# Reading a binder interface on an N-acetyltransferase domain

A tryptophan, the bulkiest of the amino acids, marks the helical side of this site on an N-acetyltransferase domain-containing protein. The starting minibinder, 67 residues long, lays its N-terminal loop against it.

Target: MPESVIRPARPNEYDAIARLWMESWCSTGLETPSDKLLELLQERVPREVAGGWSLYVADDDGRLAAMLAINLPRLYLDQLMIAPAYQGRSLGRRLLAFTHELLPDEVWLRCAEGNEKAWRWYEREGFVLEKKEADPLHGRIMKYYRWKRESHDTR

Starting binder: SRFFDNDIFSPDFILDLLSDSLAGRVRLSDNVTEVLVDLYEASRPNLDKLSPTLRRAMIEFVRQVQQ

The predicted pose of the binder on its target:
């Protein structure tokens, strides 16, 4: 049996999800953890849920191992974050399989160019790079990826 | 240690937060205010590439903070 259960997030978990999000993002070295960043993400989680996120967690016997945020109408994988202690345990593939159950035909995402391990992983999982461009808000080069279910007839 | 991340800043989220603050619907903490001012400063070289609505909201927010 898997150790964690992928399930919808509960509103009383949003603050813990924001902390998981910050810690997981900052483990890349692209950002330094801070109370300022934590508080910004604590504002963001409930607003994004109200704005169309379907938000899930991987729950390991009461401990949050991951978050998964999907905008279903936009076919958009917004966030897939795994707590550092749970990385390297195939949890990412489980979360992506869960995403494909919800979005079986097409999924797109953005990934920072500086997050090389992440975009290399997405490429191994079948995502195809469509473009790169600088985001004018924060200046980072973002890579845009798309996954499509394979077709035998490509006329 | 590894994680899978797409984008921790969103123009739509930033605009939503700024709009609520400018309309007086929320009072932002000093910490969140500082992050938004820092984000404005980081975006200054590329303000003309932001949506007009987001650009105006960021400019007005910083103006009010600095009064």

That tryptophan is the target's W25. Beyond the loop, binder helices 1 and 2 meet the target's helical stretch from K36 to R47, while several binder residues gather around the target loop holding P136 and L137.

Every structure and outcome here comes from computer prediction, and none from a laboratory measurement. Each design is built on the best design so far and compared with it. Replacements always refer to the binder.

## Design 1: P11E/V35I

What does P11E in helix 1 do alongside V35I in helix 2?

Result: Predicted affinity is essentially unchanged. Binder E11 only grazes the target's L137, where proline was nestled. The larger I35 adds target L37 to its neighbours K36 and L40. A loss and a gain may cancel, or neither may matter much. The starting binder stays.

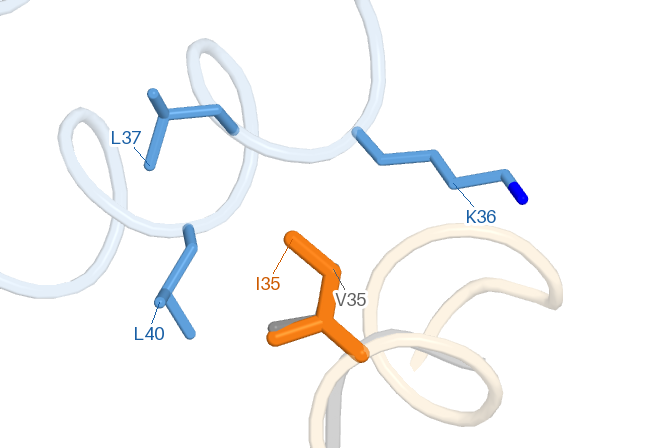
V35I beside target K36, L37 and L40, with the old side chain gray, the new one orange and target residues blue. The close-ups each come from a single predicted structure, whose polar contacts are dashed; the description keeps to bonds found in a majority of the models.

## Design 2: R2A/D5S/D7G

What follows from exchanging three charged loop residues for small, neutral ones?

Result: The change is expected to enhance affinity. Binder A2 gives up arginine's contact with target Q87 but removes a positive charge near K117. S5 lies against the target's W25 and M81, as aspartate did. G7 forfeits a salt bridge to target R110, sheds a negative charge near D135 and hydrogen-bonds to Q79 through its backbone.

Less repulsion and a closer-fitting loop are plausible reasons, though the credit cannot be divided. All three replacements carry forward.

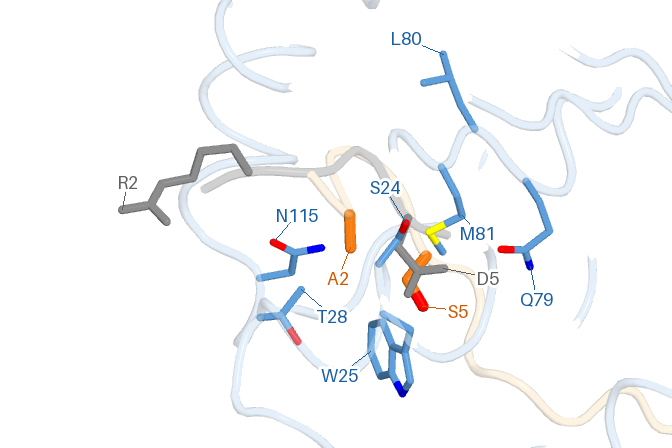
D5S and R2A among target S24, W25, T28, Q79, L80, M81 and N115.

## Design 3: F3D/I8P

How does the loop respond to aspartate at position 3 and proline at 8?

Result: No clear shift in affinity is predicted. Binder D3 loses phenylalanine's packing on target I82, and nearby F4 and S5 lose some packing too. P8 lets go of the target's E31 but keeps W25, L37, L41 and a backbone hydrogen bond to R44, which G7 now also bonds to. Neither replacement is kept.

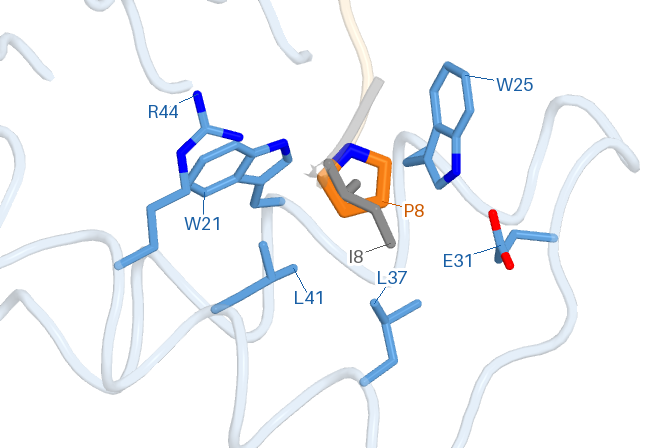
I8P with target W21, W25, E31, L37, L41 and R44.

## Design 4: I8P/K49R

What if I8P is paired with K49R, in the loop after helix 2?

Result: Predicted affinity holds about level. Binder P8 sits as it did in design 3. R49 keeps lysine's contact with target P136 and adds a hydrogen bond to the backbone of A134. Binder N6 and G7 gain bonds to target R110 and R44, respectively. Extra hydrogen bonds need not add up to a benefit, and the pair is set aside.

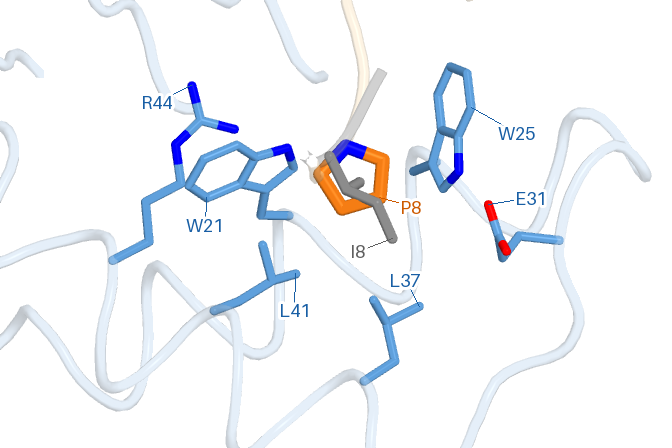
I8P surrounded by target W21, W25, E31, L37, L41 and R44.

## Design 5: D16V/N31M

What happens when helices 1 and 2 each trade a polar residue for a hydrophobic one?

Result: Predicted affinity decreases sharply. Binder V16 cannot make aspartate's salt bridge to target R47. M31 rests against the target's D35, K36 and E39 but lacks asparagine's hydrogen bond to E39. These charged surfaces probably want polar partners, and a new salt bridge from binder D38 to target K36 does not compensate. Design 2 remains the best design so far.

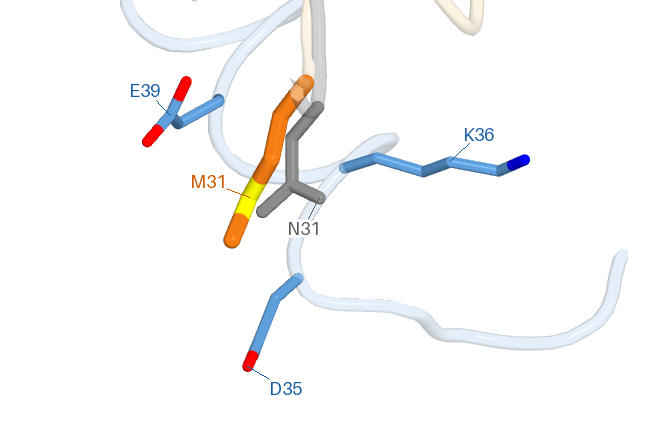
N31M next to target D35, K36 and E39.

## Design 6: I8F/F13E

How does the binder fare with phenylalanine at loop position 8 and glutamate at 13 in helix 1?

Result: The pair is expected to reduce affinity greatly, and is dropped. The variant cannot be placed reliably, so only the old contacts offer clues. Binder I8 occupied a mostly hydrophobic pocket by target W25, L37 and L41, which phenylalanine might overfill. F13 covered the target's L40, E43, R44 and R47, a broad patch glutamate would struggle to span.

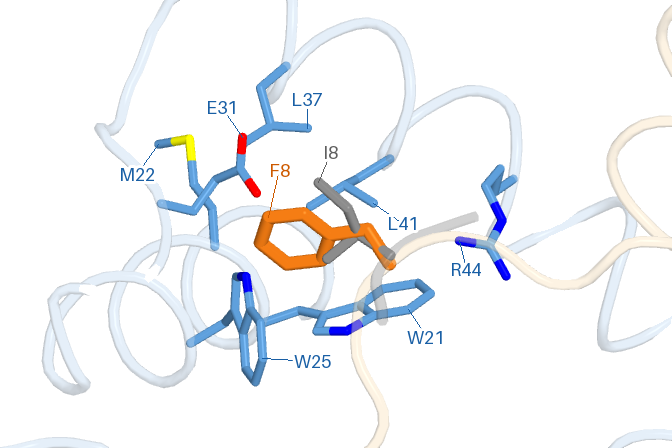
I8F with target W21, M22, W25, E31, L37, L41 and R44.

## Design 7: D20N/K49I

What comes of neutralizing D20 in helix 1 and K49 in the loop after helix 2?

Result: A large decrease in affinity is predicted. Binder N20 only brushes target R47, where aspartate formed a salt bridge, while I49 still meets P136. Binder F13 and V35 also lose packing. The missing charge pair may have steadied helix 1, although K49I could contribute. Both are discarded.

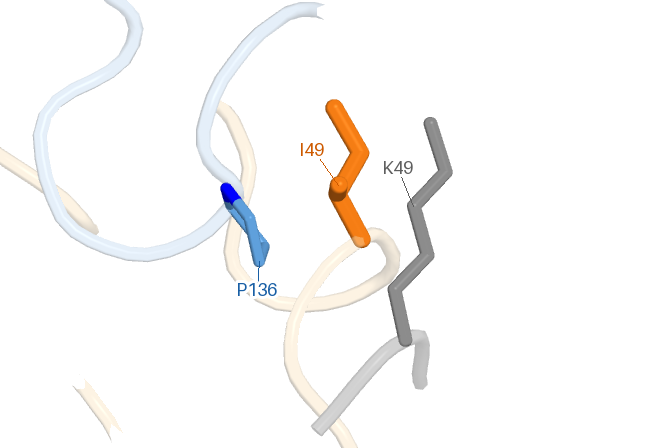
K49I beside target P136.

## Design 8: S29L/E34D

What about S29L just before helix 2, with E34D inside it?

Result: Predicted affinity decreases. Binder L29 touches target E39 but cannot make serine's hydrogen bond. D34 preserves the salt bridge to target K36, so the lost hydrogen bond is the likelier cause, though binder F4 and S5 also lose packing. Design 2 stays in place.

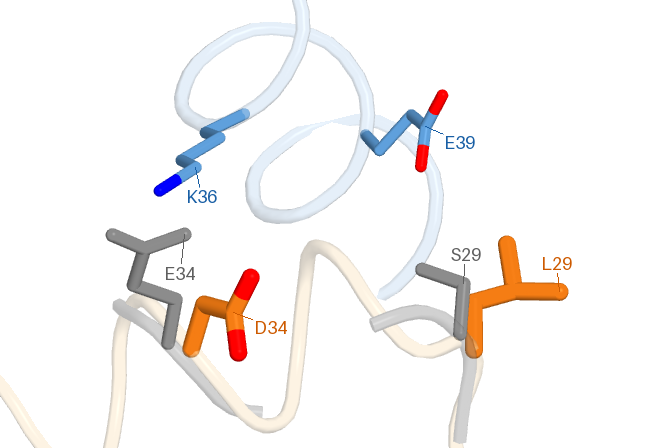
E34D and S29L near target K36 and E39.

## Design 9: I8P/A42R

How does I8P perform with A42R in helix 2?

Result: Predicted affinity increases. Binder A42 scarcely reached target L137, whereas R42 stretches to a salt bridge with E31, despite lying near the positive R140. P8 occupies its usual pocket, and binder N6 and G7 again bond to target R110 and R44.

Because I8P changed little with other partners, arginine is the likelier contributor, but it is never tried alone. This becomes the best design so far.

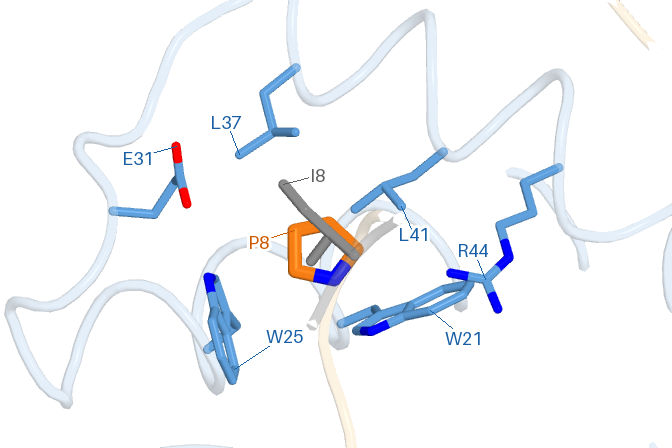
I8P amid target W21, W25, E31, L37, L41 and R44.

## Design 10: F4L/M58D

What is the effect of F4L in the N-terminal loop with M58D in helix 3?

Result: Affinity is predicted to fall steeply, and neither replacement is kept. No dependable binding arrangement emerges. Previously, binder F4 lay against target T28 and M81, and M58 against L137. Leucine offers less surface than phenylalanine, and aspartate is a poor neighbour for a hydrophobic side chain, so either could be responsible.

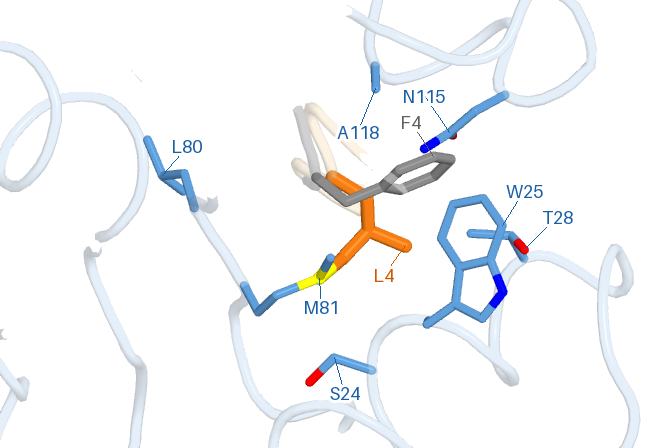
F4L with target S24, W25, T28, L80, M81, N115 and A118.

## Design 11: N6R/F9V/L17F

How do N6R and F9V in the loop combine with L17F in helix 1?

Result: They are expected to reduce affinity substantially. Binder N6 hydrogen-bonded to target Y76, D78 and R110. R6 swaps that network for a salt bridge to D78, bringing positive charge near R44 and R110. V9 meets the target's L137 instead of E31, L40 and H138.

Binder F17 spreads from target R47 onto L40 and E43, while F13 and V35 lose packing, perhaps through crowding. With several possible causes, design 9 stands.

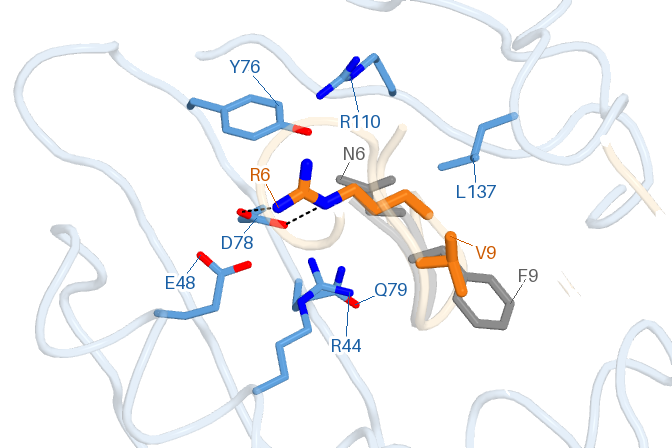
N6R and F9V among target R44, E48, Y76, D78, Q79, R110 and L137.

## Design 12: D16S/V35I

What does serine at 16 in helix 1 do together with V35I?

Result: Predicted affinity barely moves. Binder S16 exchanges the salt bridge to target R47 for a hydrogen bond, and I35 again reaches L37. Set beside design 5, this suggests that a polar partner for R47 may suffice at 16, even without a charge. The pair is not adopted.

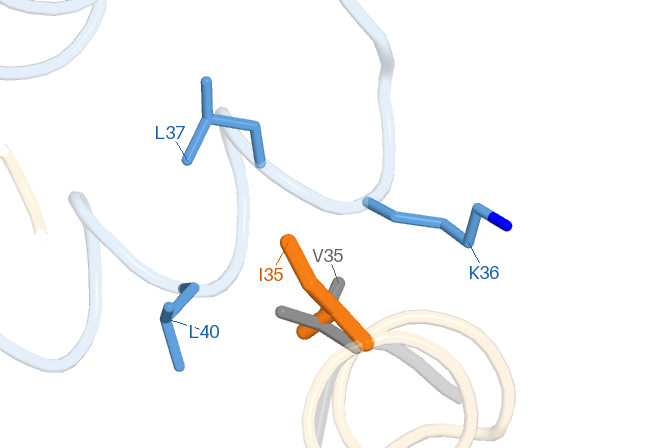
V35I with target K36, L37 and L40.

## Design 13: D16E/N46Y

And glutamate at 16, with N46Y in the loop after helix 2?

Result: Affinity is expected to stay much the same. Binder E16 maintains the salt bridge to target R47 despite its extra length. Y46 keeps asparagine's contact with target P136 and adds G139, to no evident advantage. Design 9 is still the best design so far.

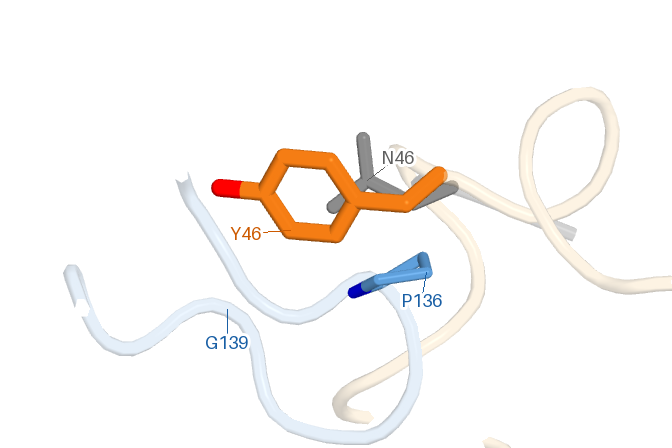
N46Y beside target P136 and G139.

## Design 14: A2T/D16I/V32A

What happens with A2T in the loop, D16I in helix 1 and V32A in helix 2?

Result: Predicted affinity drops markedly, and the set is rejected. The variant's placement is too uncertain to read contacts from. Binder A2 had only skimmed the target. Isoleucine at 16, like valine, cannot bond to target R47, and alanine at 32 would offer less to E39 and L40 than V32 did. These last two changes are the more plausible causes.

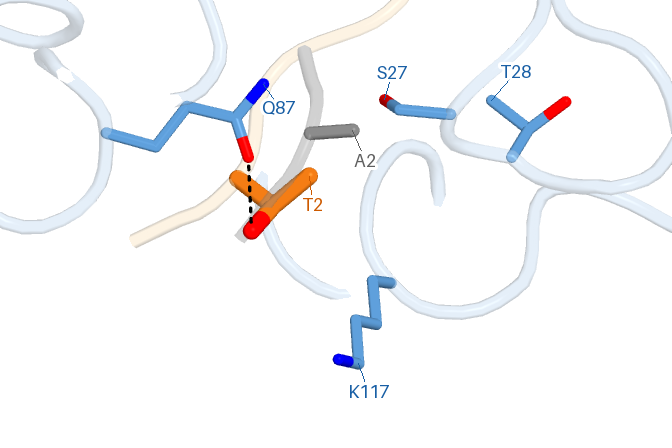
A2T near target S27, T28, Q87 and K117.

## Design 15: S5D/G7D

What if loop positions 5 and 7 return to aspartate?

Result: The reversal is expected to reduce affinity. Binder D5 rests on target W25 and M81, without serine's hydrogen bonds to the backbone of D78 and L80. D7 regains the salt bridge to target R110 and bonds to H138, but sits near the negative D135 and loses glycine's backbone bonds to R44 and Q79.

Together with design 2, this suggests that the loop's hydrogen-bond network is worth more than that salt bridge. S5 and G7 stay.

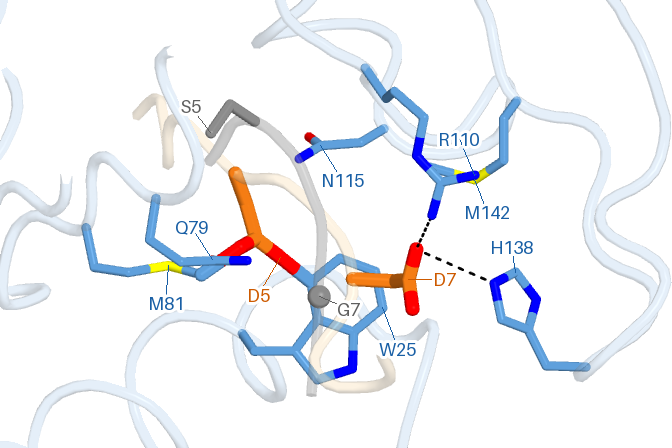
S5D and G7D with target W25, Q79, M81, R110, N115, H138 and M142.

## Design 16: V35I/D38E

What does lengthening two side chains on helix 2 do?

Result: An increase in affinity is predicted. Binder D38 had no lasting target contact, while the longer E38 forms a salt bridge with K36. I35 adds target L37 as before, and binder S1 and L17 pick up Q87 and E43, respectively.

Earlier pairs containing V35I were neutral, which points toward E38, though the two may cooperate. Both join the best design so far.

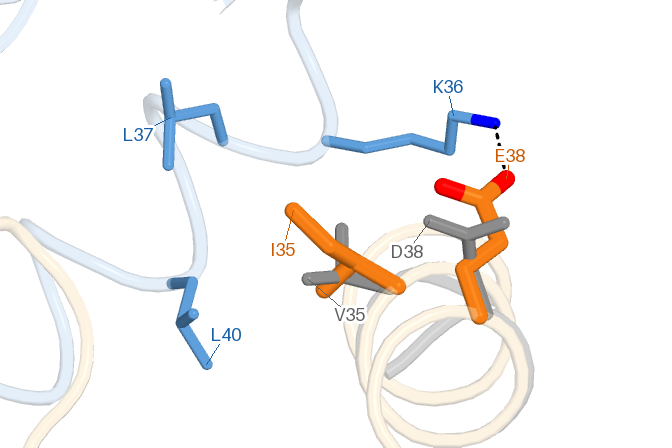
V35I and D38E beside target K36, L37 and L40.

## Design 17: N31E/L50Y

How do N31E in helix 2 and L50Y in the following loop fare?

Result: Predicted affinity decreases strongly. Binder E31 loses asparagine's hydrogen bond to target E39 and sets a like charge beside it. Y50 keeps leucine's contacts with target P136 and L137 and adds a bond to the L137 backbone, though binder S43 loses its packing there. As in design 5, parting with N31 looks costly, but it is not isolated. Design 16 is retained.

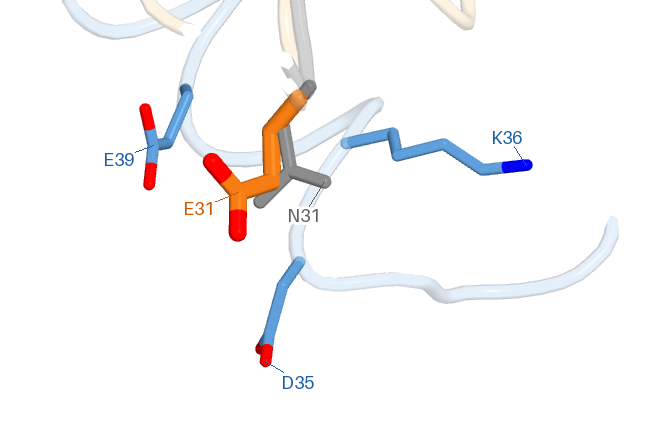
N31E next to target D35, K36 and E39.

## Design 18: P8K/N31Y

What follows from lysine at loop position 8 and tyrosine at 31 in helix 2?

Result: The pair is expected to reduce affinity severely, and is not kept. No trustworthy complex is obtained. Lysine would bring charge to the hydrophobic pocket of target W25, L37 and L41, close to R44. Tyrosine may be too long to reproduce binder N31's bond to target E39.

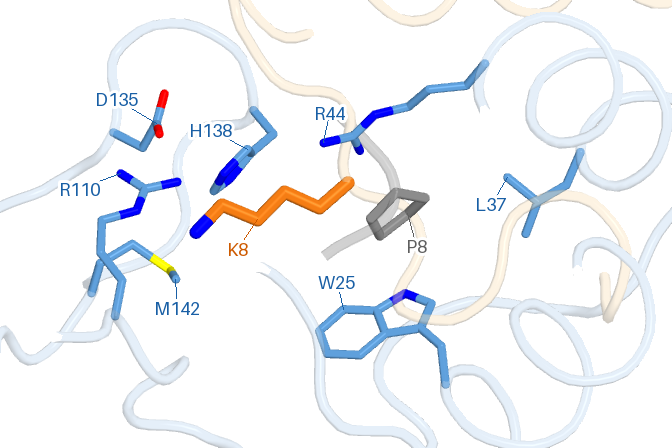
P8K, laid onto the earlier design's pose, with target W25, L37, R44, R110, D135, H138 and M142.

## Design 19: F9K/E34R

What do positive charges do at loop position 9 and at 34 in helix 2?

Result: Predicted affinity falls a long way. Binder K9 keeps target L40, loses H138 and forms a salt bridge with E31, while binder R42 loses its own bridge to that residue. R34 hardly reaches target K36, which glutamate had paired with. One charge pair is merely exchanged and another is lost, which may explain the fall. Both replacements are dropped.

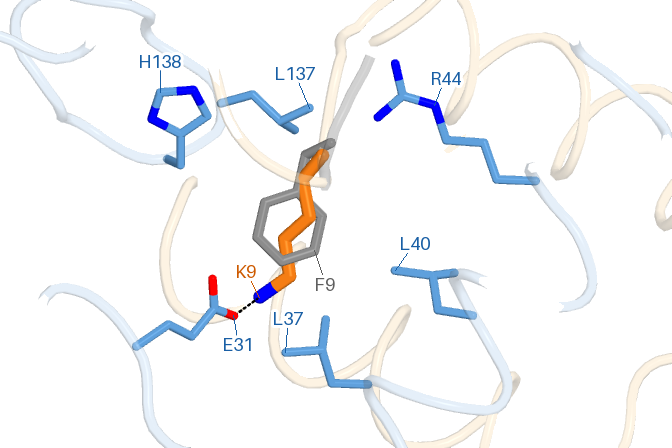
F9K among target E31, L37, L40, R44, L137 and H138.

## What this target wants

Design 16 is the overall best, with a confidently modelled interface and far higher predicted affinity than the start. It carries R2A/D5S/D7G/I8P/V35I/D38E/A42R.

Final binder: SAFFSNGPFSPDFILDLLSDSLAGRVRLSDNVTEILVELYERSRPNLDKLSPTLRRAMIEFVRQVQQ

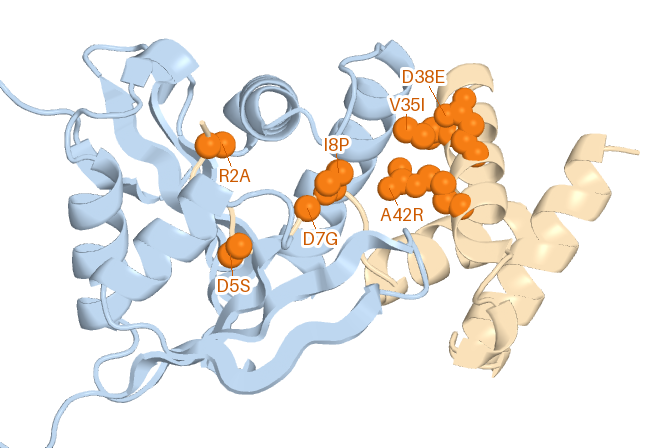
The whole final complex, with the target pale blue, the binder pale orange and side chains that differ from the start shown as orange spheres.

Replacements always came in groups, so preferences at single positions are inferences. In the N-terminal loop, the predictions favor small, neutral residues at binder positions 2, 5 and 7, with S5, N6 and G7 hydrogen-bonding to the target's strands around D78, Q79 and R110. Position 8 suits proline or isoleucine against target W25, L37 and L41.

They also favor keeping the binder's hydrophobic contacts: F4 on target W25 and M81, F9, F13, V32 and I35 around L40, and L50 and M58 on L137.

The target's charges call for matching partners. Its R47 is served by binder D20 and a polar residue at 16, its E39 by S29 and N31, its K36 by acidic residues at 34 and 38, and its E31 by R42.

The predictions argue against aspartates at 5 and 7 together, a bulky or charged residue at 8, hydrophobic residues at 16 or 29, replacing N31 or the contacting phenylalanines at 4, 9 and 13, and adding positive charge at 6 or 34.